The target, a head-to-tail stopper protein: MERIDVWRGEAETDADGNTVQGPLTLITSFDGLVAPASTPETVSEESSGVTFDHTIYIRSAEPTGILDTDLIGVRGRRVPVDGVVCEWRKHDGTHVGDVVNVKLKEG

The starting binder, a nanobody: DVQLVESGGGVVQPGGSLRLSCVASGYIDDDYLLGWYRQAPGKEREKVAHIAGYSGAYYADSAKGRFTISRDESKNTVYLQMNSLRPEDTAAYYCRAIDVDDEADYWGQGTLVTVSS

Modelled complex:
Amino acid sequence: MERIDVWRGEAETDADGNTVQGPLTLITSFDGLVAPASTPETVSEESSGVTFDHTIYIRSAEPTGILDTDLIGVRGRRVPVDGVVCEWRKHDGTHVGDVVNVKLKEG
Amino acid sequence: DVQLVESGGGVVQPGGSLRLSCVASGYIDDDYLLGWYRQAPGKEREKVAHIAGYSGAYYADSAKGRFTISRDESKNTVYLQMNSLRPEDTAAYYCRAIDVDDEADYWGQGTLVTVSS
């Protein structure tokens, strides 16, 4: 289990009335299991510096509230959420937690 | 240990459908992350879909709207329903199971899907 931090920029209004993202703030933290998402063996940090691509498994009594626009603090990085946050449920519909994919694609 | 055996691959025309199955030996409970990956010749293996428990499916952009992942607990099986197949879907498809609590990572041997006229 690893510490998972959730960072979010709050909506702000600029001088033109447009909504913009404000400074990132730490919203909350969880303990999660970080599983590699790509190639079969040990994909965590690649020597070629290409992709950080992991699936984070968070057990919680209630939905985590993580948004698909959040940044996830994990293993010393802030990594965007990839796709939507998926609710994990048992066969009988009981909530178990959320599954969050994170992906950082370098150039 | 968990062993995964894929089946359902084959040759199909563009626009066609296939359903892949992945039967697991041993118990797969709700704590497993189950997924399908694919590798085309000369390309890196990529995630196609995953499912946690019985909901919370994720799909890669290339699969959204065409592919559906599901599981059947009574048969200890994970499925990938592939519709509207395209030539670029041609690849070896691999089933993966991750035991979240033990960080154990299991792969099947793969099943080949060829989409050509």
């Amino acid at each position: 289990m690893e510490r998972i931090d959730v960072w979010r920029g709050e909506a702000e209004t600029d001088a033109d009335g447009n909504t913009v993202q404000g400074p990132l703030t730490l919203i909350t933290s969880f303990d999660g299991l970080v599983a590699p998402a790509s190639t079969p063996e040990t994909v965590s940090e690649e020597s070629s510096g290409v992709t950080f691509d992991h699936t984070i498994y968070i057990r919680s009594a209630e939905p985590t509230g993580i948004l698909d626009t959040d940044l996830i603090g994990v293993r010393g990085r802030r990594v965007p959420v990839d796709g939507v946050v998926c609710e994990w449920r048992k066969h009988d519909g009981t909530h178990v937690g959320d599954v969050v994919n994170v992906k950082l694609k370098e150039g | 240990d968990v062993q995964l055996v894929e089946s359902g691959g084959g040759v199909v025309q563009p626009g066609g459908s296939l359903r892949l199955s992945c039967v697991a030996s041993g118990y797969i409970d709700d704590d497993y992350l189950l997924g399908w990956y694919r590798q085309a010749p000369g390309k890196e293996r990529e995630k196609v879909a995953h499912i946690a428990g019985y909901s919370g499916a994720y799909y890669a952009d290339s699969a959204k709207g065409r592919f559906t992942i599901s599981r059947d607990e009574s048969k200890n099986t994970v499925y990938l329903q592939m519709n509207s197949l395209r030539p670029e879907d041609t690849a070896a498809y691999y089933c993966r199971a991750i035991d979240v609590d033990d960080e154990a990572d299991y792969w099947g041997q793969g099943t080949l899907v060829t989409v050509s006229s």

The site is a stretch of the target's β-strands and adjoining loops, including Leu33, Tyr57 and the segment from Asp82 to His91. Numbering runs sequentially along each chain, with no antibody scheme. Every structure and outcome here is computed, and none is measured in an assay. The starting nanobody, our first working design, has no reliable modelled pose.

## Mutant 1: Y54F

Binder Tyr54, in CDR2, has no contacts we can assign. Removing its hydroxyl is predicted to leave binding about as it is. The pose stays uncertain, and we keep tyrosine.

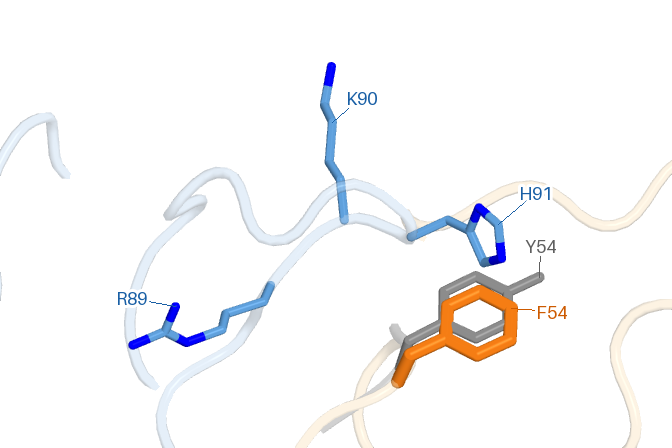
Y54F near target Arg89, Lys90 and His91, with the old side chain gray, the new one orange and target residues blue. Throughout, dashed lines are the polar contacts of just the one model drawn; some don't hold up in repeat predictions, and the text doesn't count them.

## Mutant 2: Y54G

Now the same tyrosine loses its whole side chain. So edited, the binder is predicted to bind more strongly, and it becomes the working design. A pose emerges in which Gly54 hydrogen-bonds to target Arg89, backbone to backbone. The ring probably obstructed this approach.

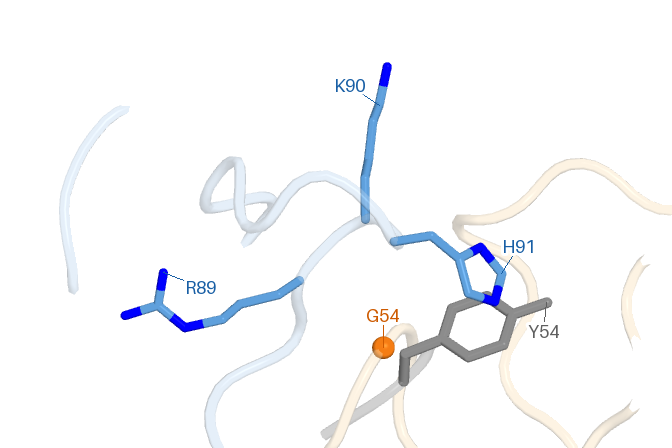
Y54G near target Arg89, Lys90 and His91.

## Mutant 3: E103R

Binder Glu103, in CDR3, rests against target Leu33 and hydrogen-bonds to the target's Met1 backbone. With arginine here, the binder is expected to underperform the working design. The pose becomes uncertain, perhaps because the reversed charge disfavors that bond.

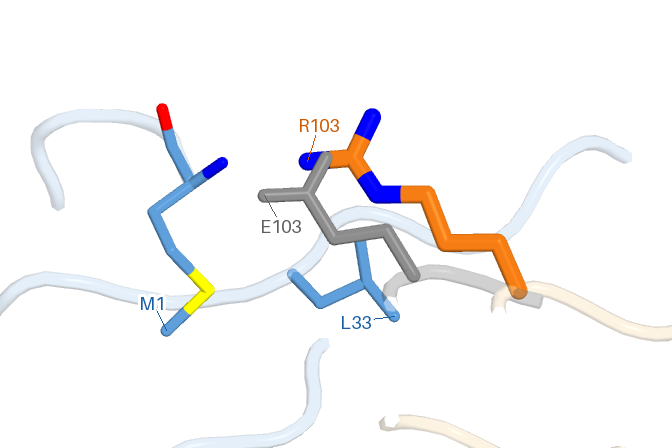
E103R beside target Met1 and Leu33.

## Mutant 4: D30E+A52F+G54E

Binder Asp30, in CDR1, touches target Lys90 and His91, Ala52 in CDR2 touches target Trp88, and Gly54 bonds to target Arg89. These replacements greatly weaken predicted binding. No reliable pose remains. All three add bulk, so crowding is plausible, but we cannot single one out.

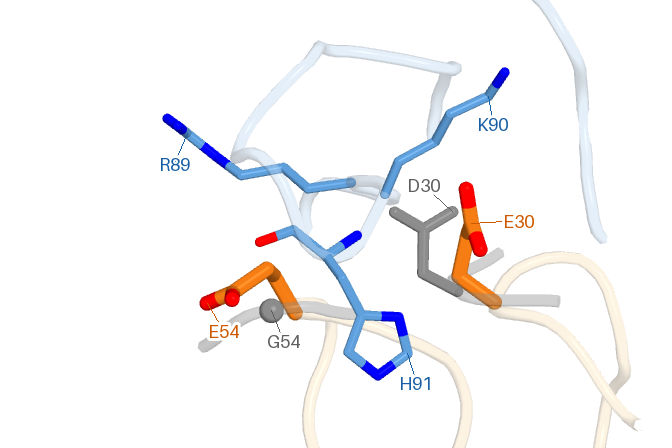
D30E and G54E near target Arg89, Lys90 and His91.

## Mutant 5: L33P

Binder Leu33, in CDR1, lies against target Tyr57 and Trp88. With proline, the binder is predicted to bind far more strongly, and this becomes the working design.

Pro33 keeps both aromatic partners. Binder Ala52 now pairs with the target's Arg89 backbone, Gly54 switches to that of Glu87, and framework contacts with target Ser38 disappear. The compact, rigid proline may let CDR2 settle along the target's strand.

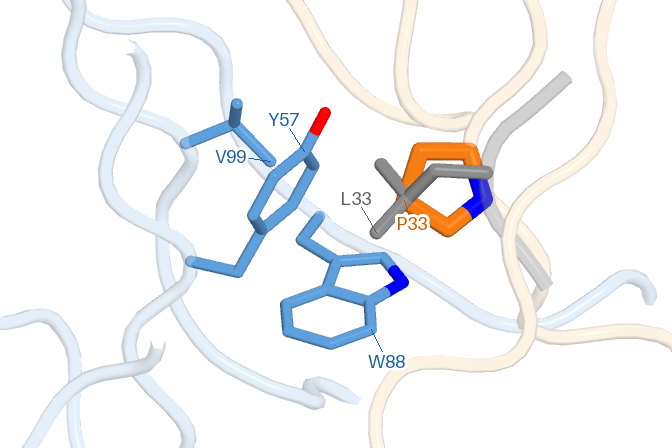
L33P beside target Tyr57, Trp88 and Val99.

## Mutant 6: D30W+A52I+E103V

Binder Asp30 touches target Lys90 and His91, Ala52 meets target Trp88 and Arg89, and Glu103 touches target Leu33. This mutant is expected to fall far short of the working design. It has no dependable pose. Added bulk at 30 or 52, or the lost charges, could be responsible.

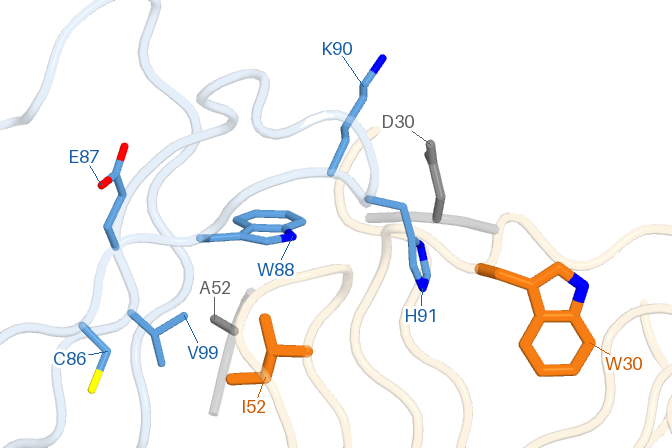
A52I and D30W near target Trp88, Lys90 and His91.

## Mutant 7: G56S

Binder Gly56, in CDR2, only grazes target Cys86. Serine sharply weakens predicted binding. It makes little contact itself, while binder residues 54 and 55 lose their backbone bonds to target Glu87. Glycine probably permits a loop shape that this pairing needs.

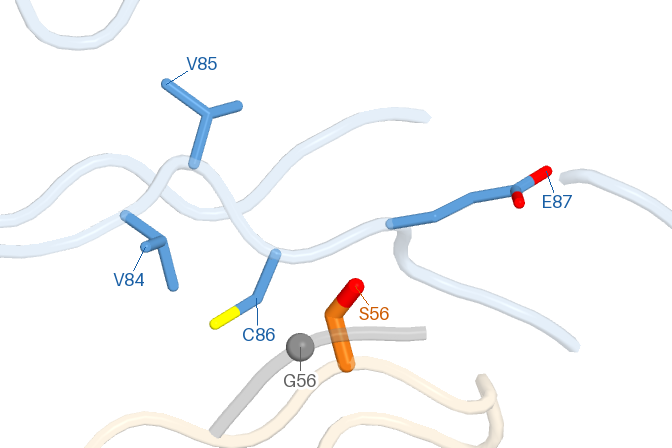
G56S beside target Cys86 and Glu87.

## Mutant 8: A52P+A57T+V100S

Binder Ala52 meets target Trp88 and Arg89, and Ala57 in CDR2 brushes target Val84 and Cys86. Val100, in CDR3, sits against target Leu33, Tyr57 and Trp88. With all three replaced, the binder is predicted to bind more strongly, giving a new working design.

Pro52 keeps alanine's contacts and adds target Cys86 and Val99, while binder His50 moves from those two to target Tyr57. Thr57 remains peripheral, and Ser100 has no lasting partner. Binder Asp61 also leaves the like-charged target Asp82. Better packing or less repulsion could explain the gain, but no replacement is tested alone.

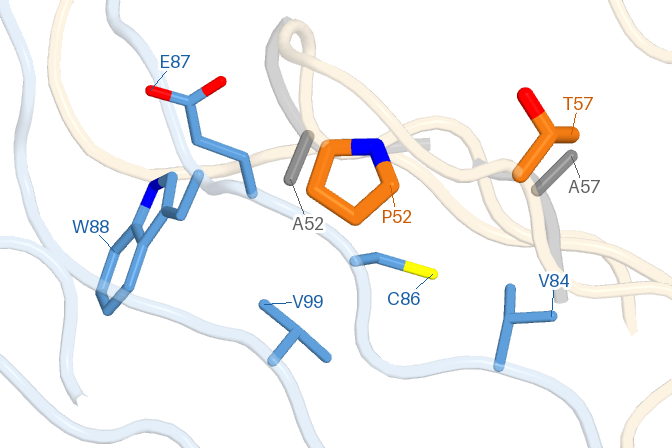
A52P and A57T near target Val84, Cys86, Trp88 and Val99.

## Mutant 9: D99I

Binder Asp99, in CDR3, has no consistent target partner. With isoleucine, the binder is expected to trail the working design badly. Ile99 finds no partner either. Binder Asp101 gains a salt bridge to target Arg59, but framework Tyr37 and Glu44 lose target Thr55 and Phe52. The effect looks indirect, perhaps through loop shape.

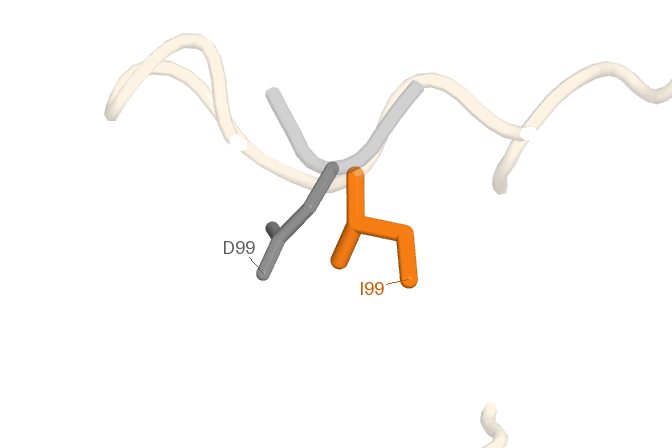
D99I, with no target residue close enough to draw.

## Mutant 10: P33D+I98K+E103P

Binder Pro33 touches target Tyr57 and Trp88, Ile98 in CDR3 touches target Leu33 and Tyr57, and Glu103 also touches that leucine. These replacements greatly weaken predicted binding, leaving no reliable pose. Charges probably suit this nonpolar patch poorly, though the new proline could also distort CDR3.

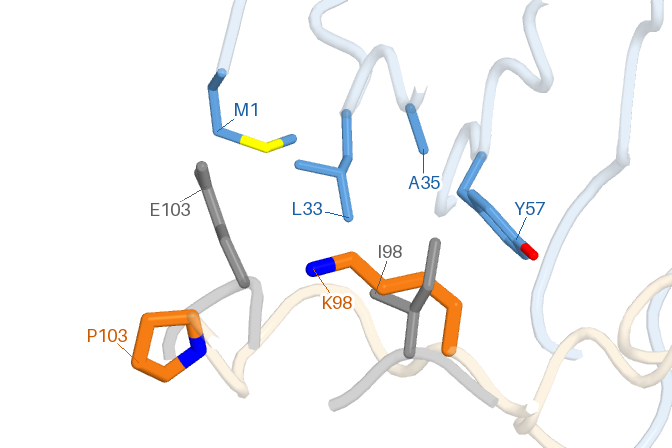
I98K and E103P, laid onto the earlier pose, near target Leu33 and Tyr57.

## Mutant 11: G54H

Binder Gly54 pairs with the target's Glu87 backbone. Given histidine, the binder is predicted to bind far less strongly. His54 bonds to target Arg89 instead and touches Lys90 and His91, while binder Pro52 and Ser55 lose their backbone bonds. The side chain seems to push CDR2 out of register.

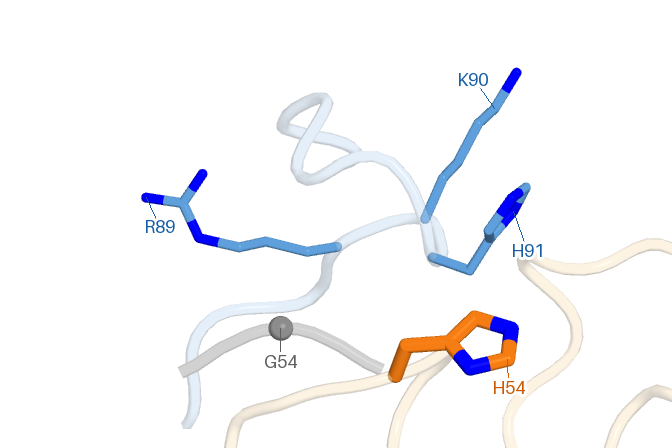
G54H near target Arg89, Lys90 and His91, with the old binder laid onto the new pose.

## Mutant 12: S100T

Binder Ser100 makes no persistent contact. With threonine, the binder is expected to lag far behind the working design. Thr100 touches target Leu33, Tyr57 and Trp88, as valine did, and hydrogen-bonds to Arg59. However, the pose shifts, and binder Gly54 trades target Glu87 for Arg89. A branched side chain here may gain local contacts at CDR2's expense.

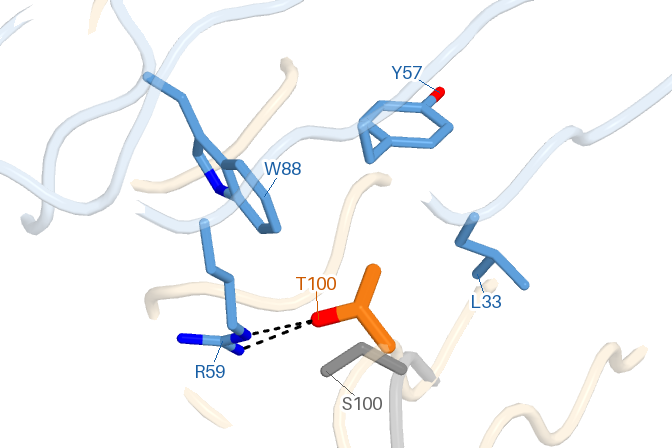
S100T beside target Leu33, Tyr57, Arg59 and Trp88.

## Mutant 13: P52I

Binder Pro52 nestles among target Cys86, Trp88 and Val99 and bonds to the Arg89 backbone. Isoleucine greatly weakens predicted binding, and the pose becomes uncertain. Although nonpolar, it is probably too bulky for a space that accepts alanine and proline.

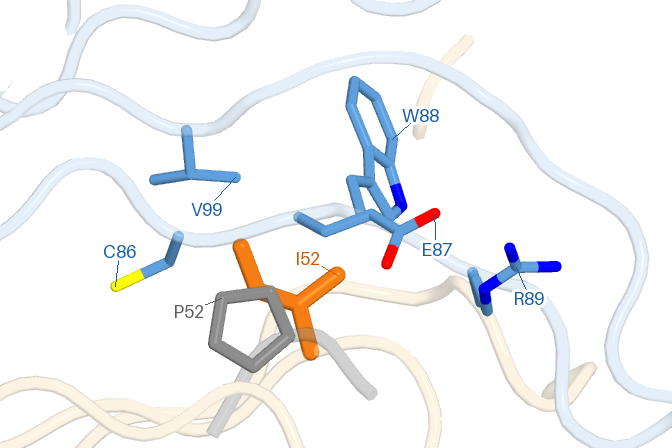
P52I, laid onto the earlier pose, near target Cys86, Trp88 and Val99.

## Mutant 14: P33M+G53D+T57D

Binder Pro33 lies against target Tyr57 and Trp88. In CDR2, Gly53 skims target Glu87 and Arg89, and Thr57 skims target Val84 and Cys86. This mutant is predicted to bind far less strongly and has no trustworthy pose. Crowding, or new acidic groups near target Glu87, might contribute.

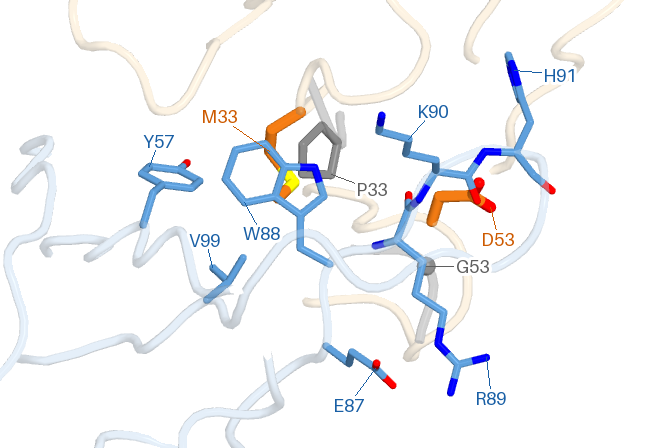
G53D and P33M near target Tyr57, Glu87, Trp88 and Arg89.

## Mutant 15: R96L

Binder Arg96, in CDR3, hydrogen-bonds to the target's Pro36 backbone. With leucine, the binder is expected to do far worse than the working design. Leu96 cannot supply that bond and scarcely reaches target Ala35. The pose shifts, and framework contacts rearrange despite a new salt bridge from binder Lys47 to target Asp53. Arginine likely anchors this side of the interface.

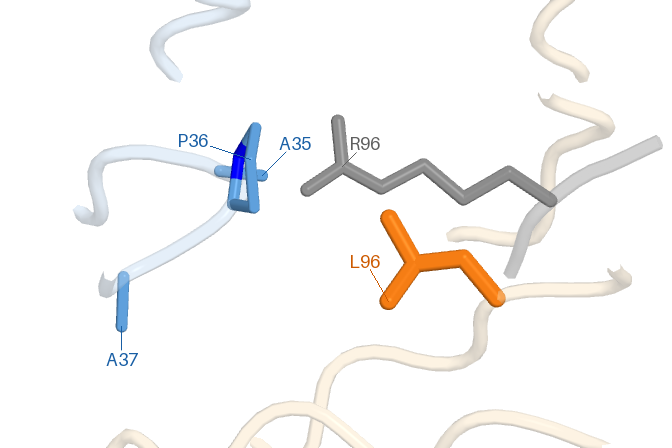
R96L beside target Ala35, Pro36 and Ala37.

## Mutant 16: P52S+S55A+T57R

Binder Pro52 meets target Cys86, Trp88, Arg89 and Val99, Ser55 in CDR2 bonds twice to target Glu87, and Thr57 brushes target Val84 and Cys86. Together these replacements sharply weaken predicted binding. Ser52 keeps target Trp88 and bonds to the Glu87 backbone, but Ala55 and Arg57 hardly engage. Lost packing and strand pairing may both matter.

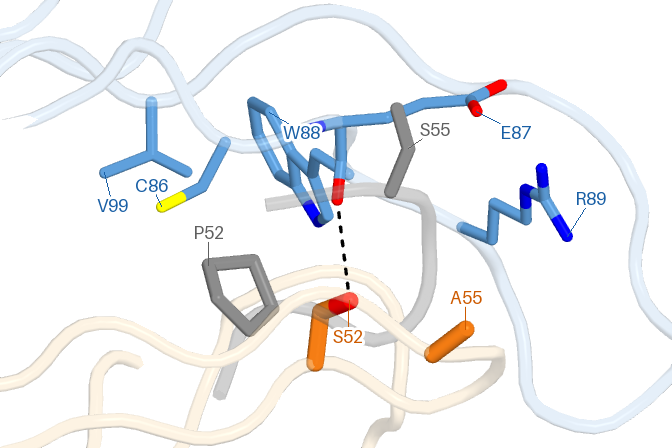
P52S and S55A near target Cys86, Glu87, Trp88 and Arg89.

## Mutant 17: D30S+P33F+H50T

Binder Asp30 touches target Lys90, Pro33 touches target Tyr57 and Trp88, and His50 in CDR2 shares that tyrosine. So edited, the binder is predicted to bind far less strongly, with no settled pose. Phenylalanine may overfill proline's place, though its effect cannot be separated from the others.

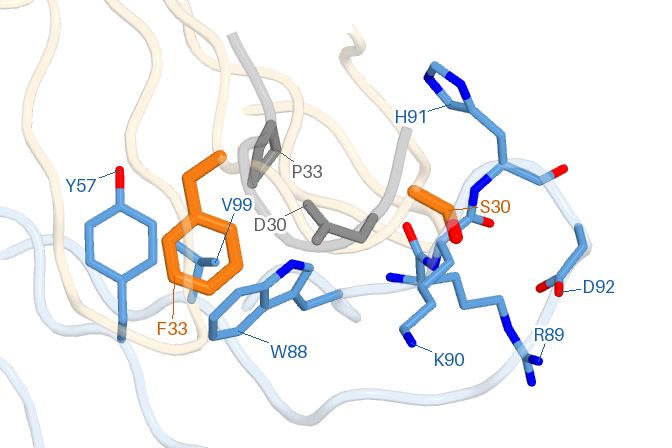
P33F and D30S, laid onto the earlier pose, near target Tyr57, Trp88 and Lys90.

## Mutant 18: G53S+G54E+G56I

Binder Gly54 bonds to target Glu87, while Gly53 and Gly56 lightly flank the same strand. Without these glycines, the binder is expected to fall far below the working design. No reliable pose survives, consistent with the harm from single replacements at 54 and 56.

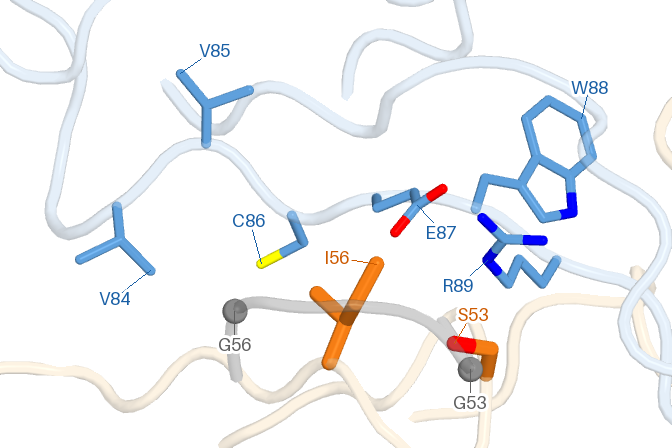
G56I and G53S, laid onto the earlier pose, along target Val84 to Arg89.

## Mutant 19: G54V

Binder Gly54, paired with target Glu87, now receives a small branched side chain. This greatly weakens predicted binding. Like histidine, Val54 bonds to target Arg89 and touches Lys90 and His91, and binder Pro52 loses target Cys86. Even modest bulk appears to displace the loop.

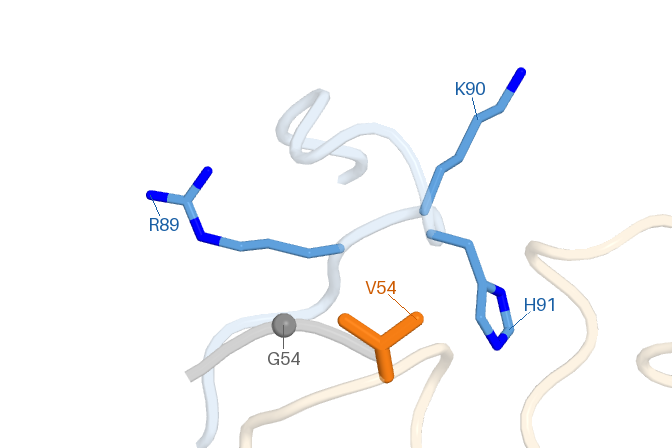
G54V near target Arg89, Lys90 and His91, with the old binder laid onto the new pose.

## What the target wants

The best design is mutant 8, carrying L33P+A52P+Y54G+A57T+V100S. It has a confident modelled interface and is predicted to bind far more strongly than the starting nanobody.

Its sequence: DVQLVESGGGVVQPGGSLRLSCVASGYIDDDYPLGWYRQAPGKEREKVAHIPGGSGTYYADSAKGRFTISRDESKNTVYLQMNSLRPEDTAAYYCRAIDSDDEADYWGQGTLVTVSS

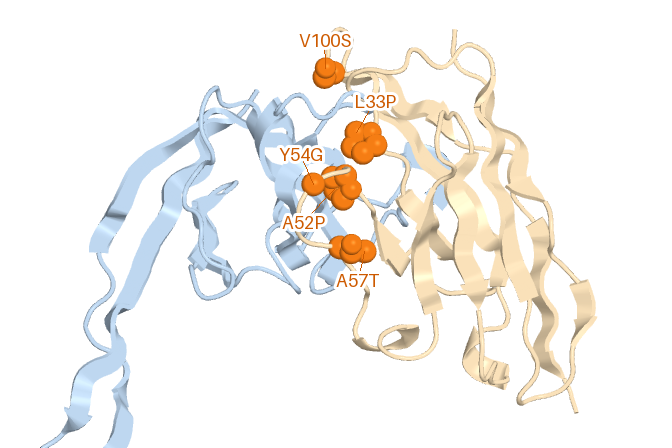
The final complex, with the target pale blue, the binder pale orange and side chains that differ from the start as orange spheres.

The predictions favor a CDR2 that pairs closely with the target's Glu87 and Arg89 backbone through binder Pro52, Gly54 and Ser55, with glycine also at 56. They favor compact nonpolar residues against the target's aromatics: binder Pro33 on Tyr57 and Trp88, and Pro52 among Cys86, Trp88 and Val99. Binder Ile98 and Glu103 cover target Leu33.

Polar contacts surround this core in the model. Binder Arg96 bonds to target Pro36, Asp31 forms a salt bridge with target Arg59, Tyr58 bonds to target Asp82, and framework Tyr37 and Lys47 bond to target Thr55.

The predictions argue against side chains at binder positions 54 and 56, bulk at 52, a positive charge at 103, and swapping Arg96 or Asp99 for a nonpolar residue. They also prefer serine to threonine at 100, where extra contacts come with a disturbed CDR2 pairing.